Scientist: The target is an AA9 family lytic polysaccharide monooxygenase from Pyrenophora, possibly a single domain of it: MFFSTTLTTIFALLLTTLPLITAHQTLQQLWINNATPGPKIGIRTPPNNSPVKDLASPSLVCNVGGTKTPSGVQTLPAPAGSKIKVQWSTFVHMGPITHMLYGPVADASQTSGEGAGWFKIDELDSVGGKWASQVMIGENYTHEFSLPEGLPEGEYLLRSEMVALHNAQLVGGAEFYVGCAQLKVEGGKGSGKGGG

The starting binder is a nanobody, numbered sequentially rather than by an antibody scheme: QVQLQESGGGLVQPGGSLRLSCTASESISSLELMGWYRQISGKERELVARIEIDDSRTDYSDSVKGRFTITRDNTKNTVYLQMNSLKRGDTAVYYCNAYFFRSRKYHFIWGQGTQVTVSS

Structure prediction before any mutation:
Amino acid sequence: MFFSTTLTTIFALLLTTLPLITAHQTLQQLWINNATPGPKIGIRTPPNNSPVKDLASPSLVCNVGGTKTPSGVQTLPAPAGSKIKVQWSTFVHMGPITHMLYGPVADASQTSGEGAGWFKIDELDSVGGKWASQVMIGENYTHEFSLPEGLPEGEYLLRSEMVALHNAQLVGGAEFYVGCAQLKVEGGKGSGKGGG
Amino acid sequence: QVQLQESGGGLVQPGGSLRLSCTASESISSLELMGWYRQISGKERELVARIEIDDSRTDYSDSVKGRFTITRDNTKNTVYLQMNSLKRGDTAVYYCNAYFFRSRKYHFIWGQGTQVTVSS
Repeated sequence: MFFSTTLTTIFALLLTTLPLITAHQTLQQLWINNATPGPKIGIRTPPNNSPVKDLASPSLVCNVGGTKTPSGVQTLPAPAGSKIKVQWSTFVHMGPITHMLYGPVADASQTSGEGAGWFKIDELDSVGGKWASQVMIGENYTHEFSLPEGLPEGEYLLRSEMVALHNAQLVGGAEFYVGCAQLKVEGGKGSGKGGG
Repeated sequence: QVQLQESGGGLVQPGGSLRLSCTASESISSLELMGWYRQISGKERELVARIEIDDSRTDYSDSVKGRFTITRDNTKNTVYLQMNSLKRGDTAVYYCNAYFFRSRKYHFIWGQGTQVTVSS
């Protein structure tokens, strides 16, 4: 009976190591028309999950290191009008989510995203008295939107931004969580010629 | 649906000027952005200049800053692109576009394009 007590002790220690949900978050994964290449593929992954608070920082664009065009980030095919689903890591802070595009450019993998060229394509502040972040928690930390129809052929940066508002009444109190992905808009929808 | 009519393209010598016009089929006050993109032969379409209709904030590509100016005339439902100090590298088809939210979606629409050729 000596070996039975050691197994019970090991089992109890394993149960106490469950991971804690963190308050900080990063952009984790994209789906394009319900298909995904997997976690972090096509995303400029930051070194940590800390927010950006300095509105003058280049890190506000595509997080830490994102404007340096990190190597090995794929550019994902995404026809104009594609349905996009973004997934963030787990979070608890309340606030909106916003999406913007930068482009078209010749090569998204060489594009810093600094300067002019961003335009908003999606925003959710609140729905039925809940913040976008609260809705996302119920959807496994996901949000869906569409790329604009008529989007010109070429490559783009997609910026996903979540803002944590719990300290926003203070100067510098808003916390920005940003991530950038690289997209290639393909197919004949880019012109808008012929109307309709 | 919004339709865009471009005019003012043509042949010009290096260092010369052209003015492009783009007239919308409805009031531009209902639009969010209007602008100009260009396609240089063998390249993807690129932003040249754009204007936010509500507050007149403008964006320019680095290659045209200080040489090109976008303006608007709401009474004519028209945006203009004044192109000065033209270079051979500015040769392209220039497209007007409009960007707006309608029927719960963002729409990005285009004119047919107008050719600008800078050659001596």

Where does it sit?

Colleague: On the target's F119–D122 strand and nearby loops, including those carrying P104, W118 and P148–P152. Every structure and binding effect here is computed, not measured.

Scientist: Start with Y106E. The binder's Y106, in CDR3, rests against the target's I121. Is the variant predicted to improve on the parent sequence?

Colleague: No, it is a large step backward, with no reliable pose. A charged carboxylate is probably a poor substitute for a ring against isoleucine.

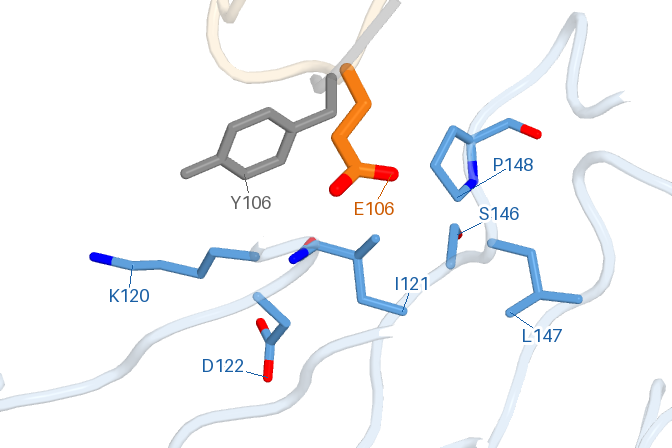
Y106E laid onto the parent's pose near target K120, I121 and D122, with the old side chain gray, the new one orange and the target blue. Throughout, dashed lines are the polar contacts of just the one model drawn; only those that persist from model to model count as bonds in the text.

Scientist: The binder's R50, in CDR2, hydrogen-bonds to the backbone of target W118. What's the verdict on R50L?

Colleague: Unfavorable: much weaker predicted binding, and an uncertain placement. Leucine's side chain cannot donate that bond, which may explain it.

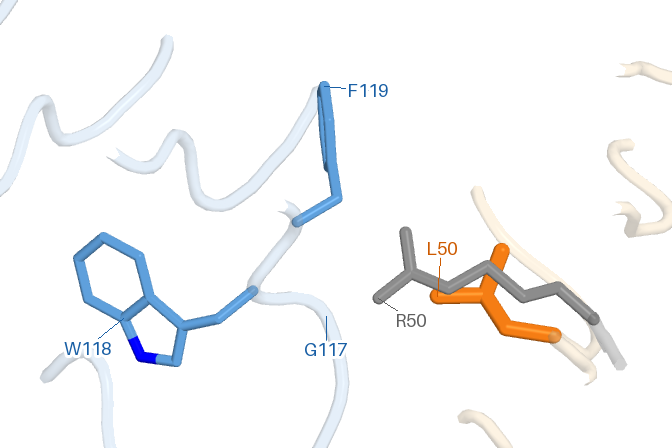
R50L beside target G117, W118 and F119.

Scientist: Binder F108, in CDR3, contacts target F119 and P152 and pairs backbones with E149. If we make F108Q together with R50E, at the residue bonding to W118, do we lose affinity?

Colleague: Yes, predicted affinity falls sharply, and no convincing pose emerges. Losing either the hydrogen-bond donor or the nonpolar ring could be responsible.

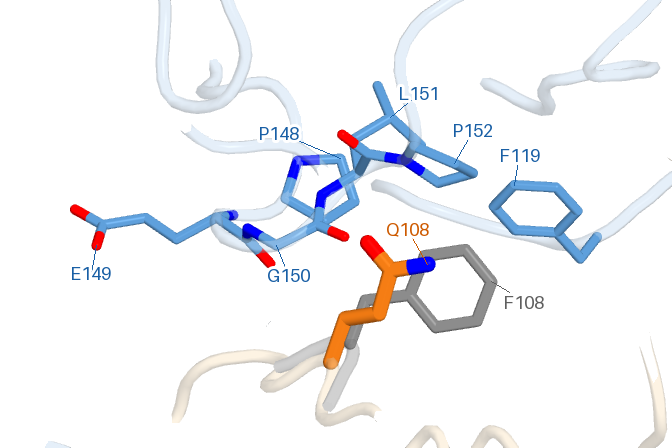
F108Q laid onto the parent's pose, by target F119 and P148–P152.

Scientist: Back to the tyrosine against target I121. Does Y106H gain or lose affinity?

Colleague: It loses predicted affinity, though less than with glutamate, and its pose is uncertain. Histidine keeps a ring, but a smaller, more polar one that presumably covers isoleucine less well.

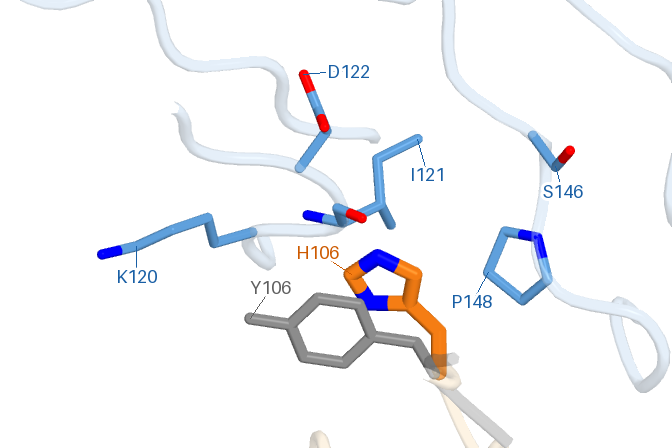
Y106H near target K120, I121 and D122.

Scientist: Is binding worse or better with R50Q, again replacing the arginine that reaches target W118?

Colleague: Much worse in the prediction, with no dependable pose. Glutamine can donate hydrogen bonds, so arginine's reach or positive charge seems to matter too.

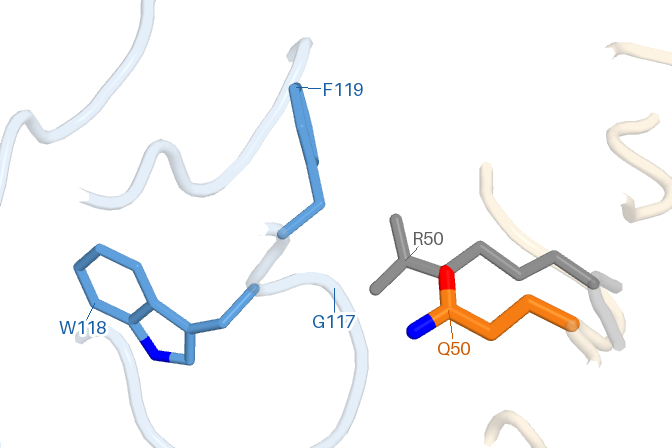
R50Q beside target G117, W118 and F119.

Scientist: Binder E52, in CDR2, has no consistent target contact. What happens to binding with E52F?

Colleague: Predicted binding increases greatly, and this becomes the parent sequence. F52 lies against target A116, W118 and F119, probably covering nonpolar surface that glutamate left unused. The pose shifts: binder L33 meets F119, Y37 meets P152, and R50 trades the W118 backbone for that of G103. Binder K105 loses its salt bridge to E149.

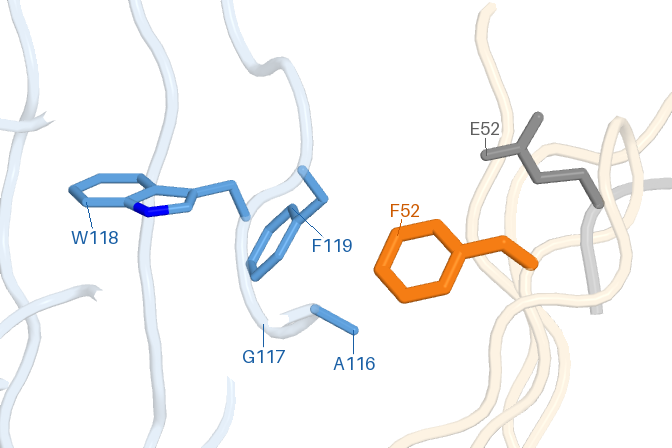
E52F by target A116, G117, W118 and F119.

Scientist: Binder F108 now nestles among target F119, P148, G150, L151 and P152. Is F108P predicted to be an improvement?

Colleague: No, a major setback, without a trustworthy pose. Proline removes the large ring and constrains the backbone, and either could disrupt this patch.

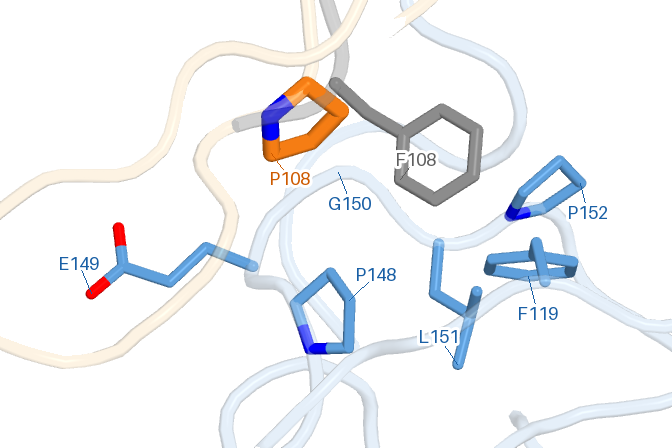
F108P among target F119 and P148–P152.

Scientist: Binder Y99, in CDR3, touches target F119 and P148 and hydrogen-bonds to the K120 backbone. What's the verdict on Y99F?

Colleague: Unfavorable: weaker predicted binding. The ring contacts F119, K120, I121 and P148, while binder R45 and W110 gain bonds to the G192 and G150 backbones. Apparently none of that replaces the hydroxyl's bond.

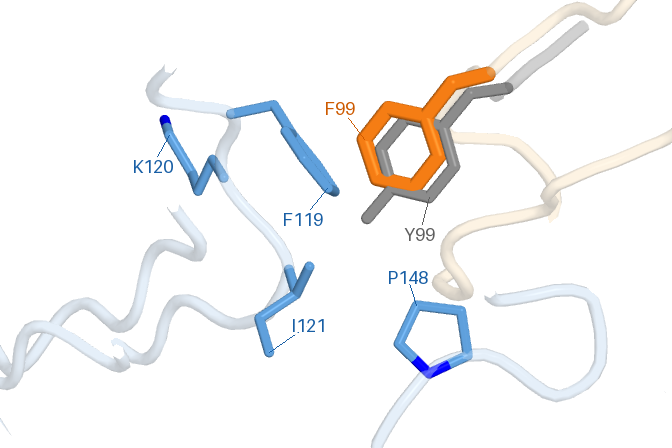
Y99F by target F119, K120, I121 and P148.

Scientist: Binder I109, in CDR3, only grazes target G194. Do we lose affinity with I109T?

Colleague: No, we gain it in the model, and the change is kept. T109 has no lasting target contact, but binder Y106 leaves K120 and pairs backbones with E149. The benefit may be indirect, through the loop's shape.

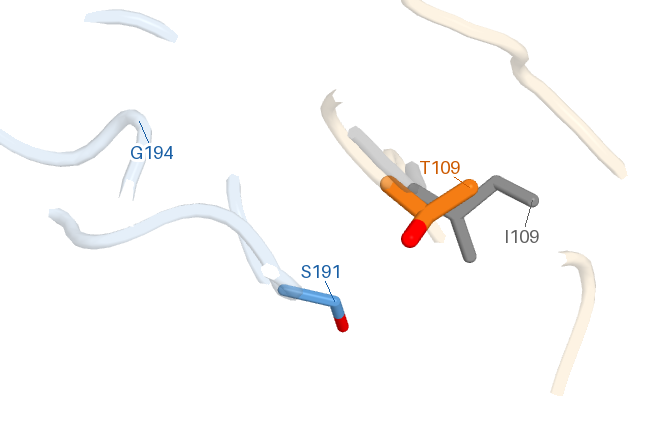
I109T near target S191 and G194.

Scientist: Binder L33, in CDR1, leans on target F119. Does L33E gain or lose affinity?

Colleague: Neither; predicted affinity is about the same, and the parent sequence stands. E33 hardly reaches F119, while binder R57 bonds to the W118 backbone and D59 meets A116, perhaps compensating.

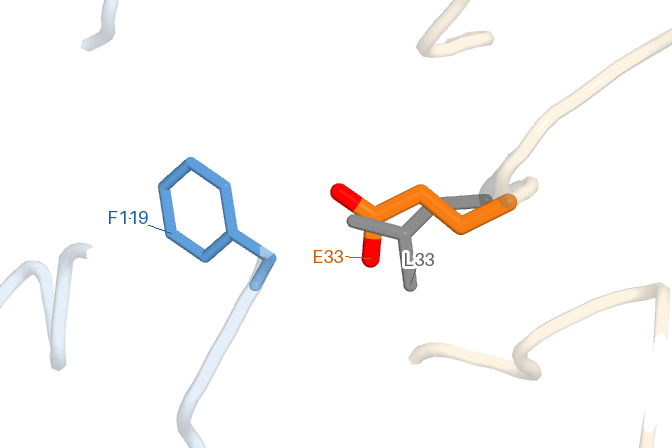
L33E beside target F119.

Scientist: Take L33F with Y106V. The leucine contacts target F119; the tyrosine contacts I121 and P148 and pairs backbones with E149. Worse or better?

Colleague: Predicted to be far worse, with the pose unresolved. Losing tyrosine fits the earlier rounds at 106, but crowding from F33 could also contribute.

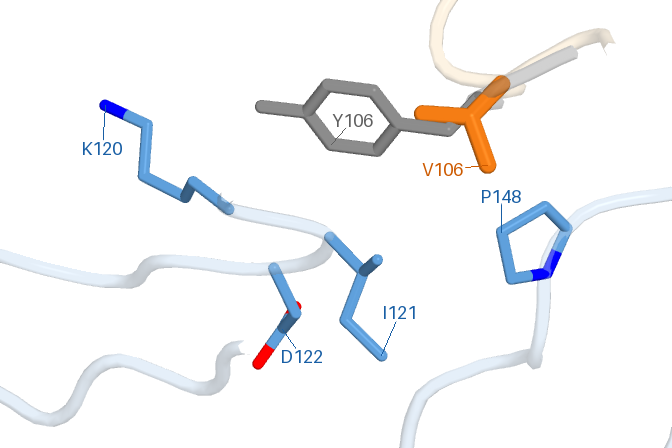
Y106V near target K120, I121, D122 and P148.

Scientist: Binder F52 currently sits against target W118 and F119. What happens with F52I?

Colleague: Predicted binding decreases. I52 holds no steady contact and binder Y106 loses its E149 pairing, although D59 picks up A116 and G117. Neither isoleucine nor glutamate engages here, suggesting that the ring's reach or flat face matters.

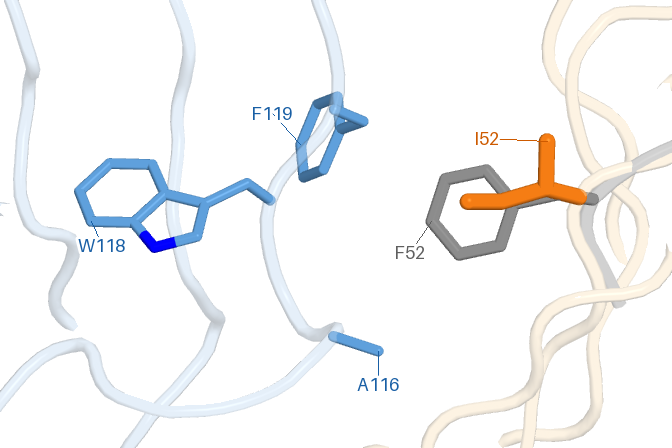
F52I by target A116, W118 and F119.

Scientist: Binder H107, in CDR3, just brushes target E149. Is H107R predicted to beat the parent sequence?

Colleague: Yes, an improvement, and it carries forward. R107 only skims P148 and E149, and binder Y106 loses its backbone pairing, so contacts don't explain the gain. Attraction to the acidic E149 is possible, but no salt bridge appears.

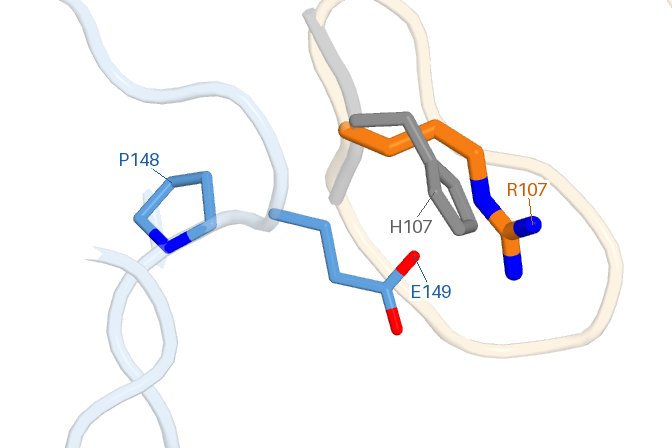
H107R near target P148 and E149.

Scientist: Binder R57, in CDR2, touches target A116, and Y99 still contacts F119, P148 and the K120 backbone. What's the verdict on R57K plus Y99S?

Colleague: Unfavorable: far weaker predicted binding and no credible pose. Serine is probably too short to do tyrosine's work, though this round cannot separate the two changes.

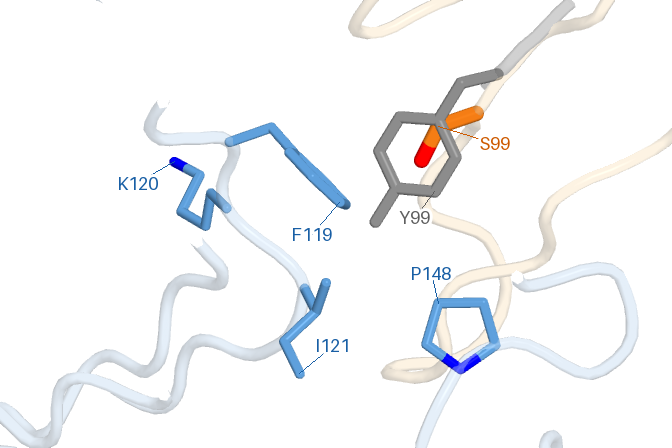
Y99S by target F119, K120, I121 and P148.

Scientist: If we make L33M and R57Y, replacing residues against target F119 and A116 respectively, do we lose affinity?

Colleague: No, predicted affinity rises, and both join the parent sequence. M33 and Y57 keep those same partners. Binder R50 loses a bond to the G117 backbone, F52 leaves W118, and Y106 leaves P148. The new side chains may fit their nonpolar partners better, but neither can be credited alone.

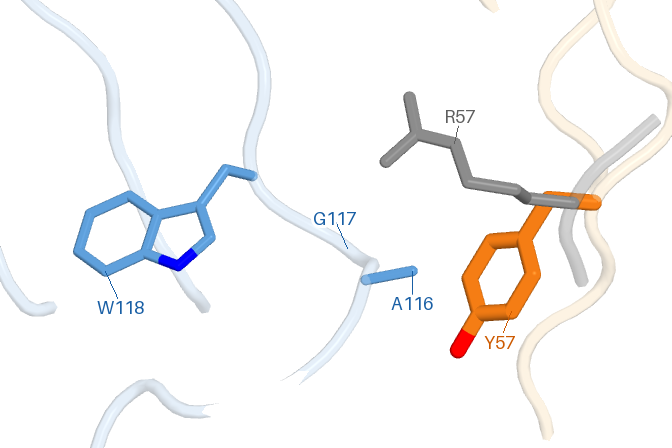
R57Y by target A116, G117 and W118.

Scientist: With binder Y57 resting on target A116, does Y57S gain or lose affinity?

Colleague: It loses predicted affinity. S57 makes no persistent contact, although binder R50 regains G117 and Y106 regains P148. Reaching A116 seems to need a larger side chain.

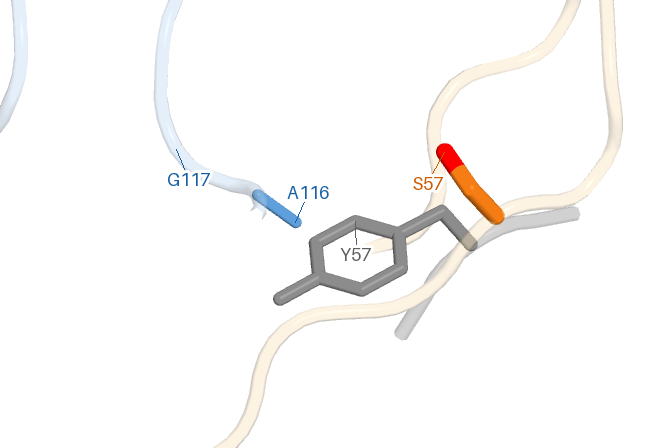
Y57S near target A116 and G117.

Scientist: Which design comes out best?

Colleague: The one carrying L33M, E52F, R57Y, H107R and I109T, predicted to bind far better than the start, with a confidently modelled interface: QVQLQESGGGLVQPGGSLRLSCTASESISSLEMMGWYRQISGKERELVARIFIDDSYTDYSDSVKGRFTITRDNTKNTVYLQMNSLKRGDTAVYYCNAYFFRSRKYRFTWGQGTQVTVSS

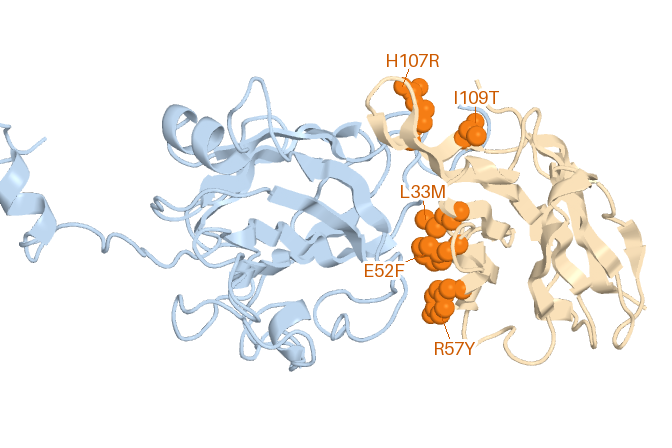
The final complex, with the target pale blue, the binder pale orange and side chains that differ from the start as orange spheres.

Scientist: So what does this target want from a binder?

Colleague: The predictions favor aromatic cover for its nonpolar surface, plus hydrogen bonds to its backbone. In CDR3, that means F108 over target F119 and P148–P152, Y106 against K120 and I121, and Y99 with both its ring and its bond to K120. In CDR2, they favor R50 bonding to G103, a ring at 52, which ends up on G117, and a large residue such as tyrosine at 57, on A116. The binder's framework helps too: Y37 meets P104 and P152, R45 bonds to G192 and K193, and W110 to G150 and G195.

Position 33, beside target F119, appears more tolerant, and R107 and T109 are favored despite little direct contact. The predictions argue against shrinking the aromatic residues, putting a negative charge at 106 or proline at 108, dropping Y99's hydroxyl, or replacing R50 with a shorter, uncharged side chain.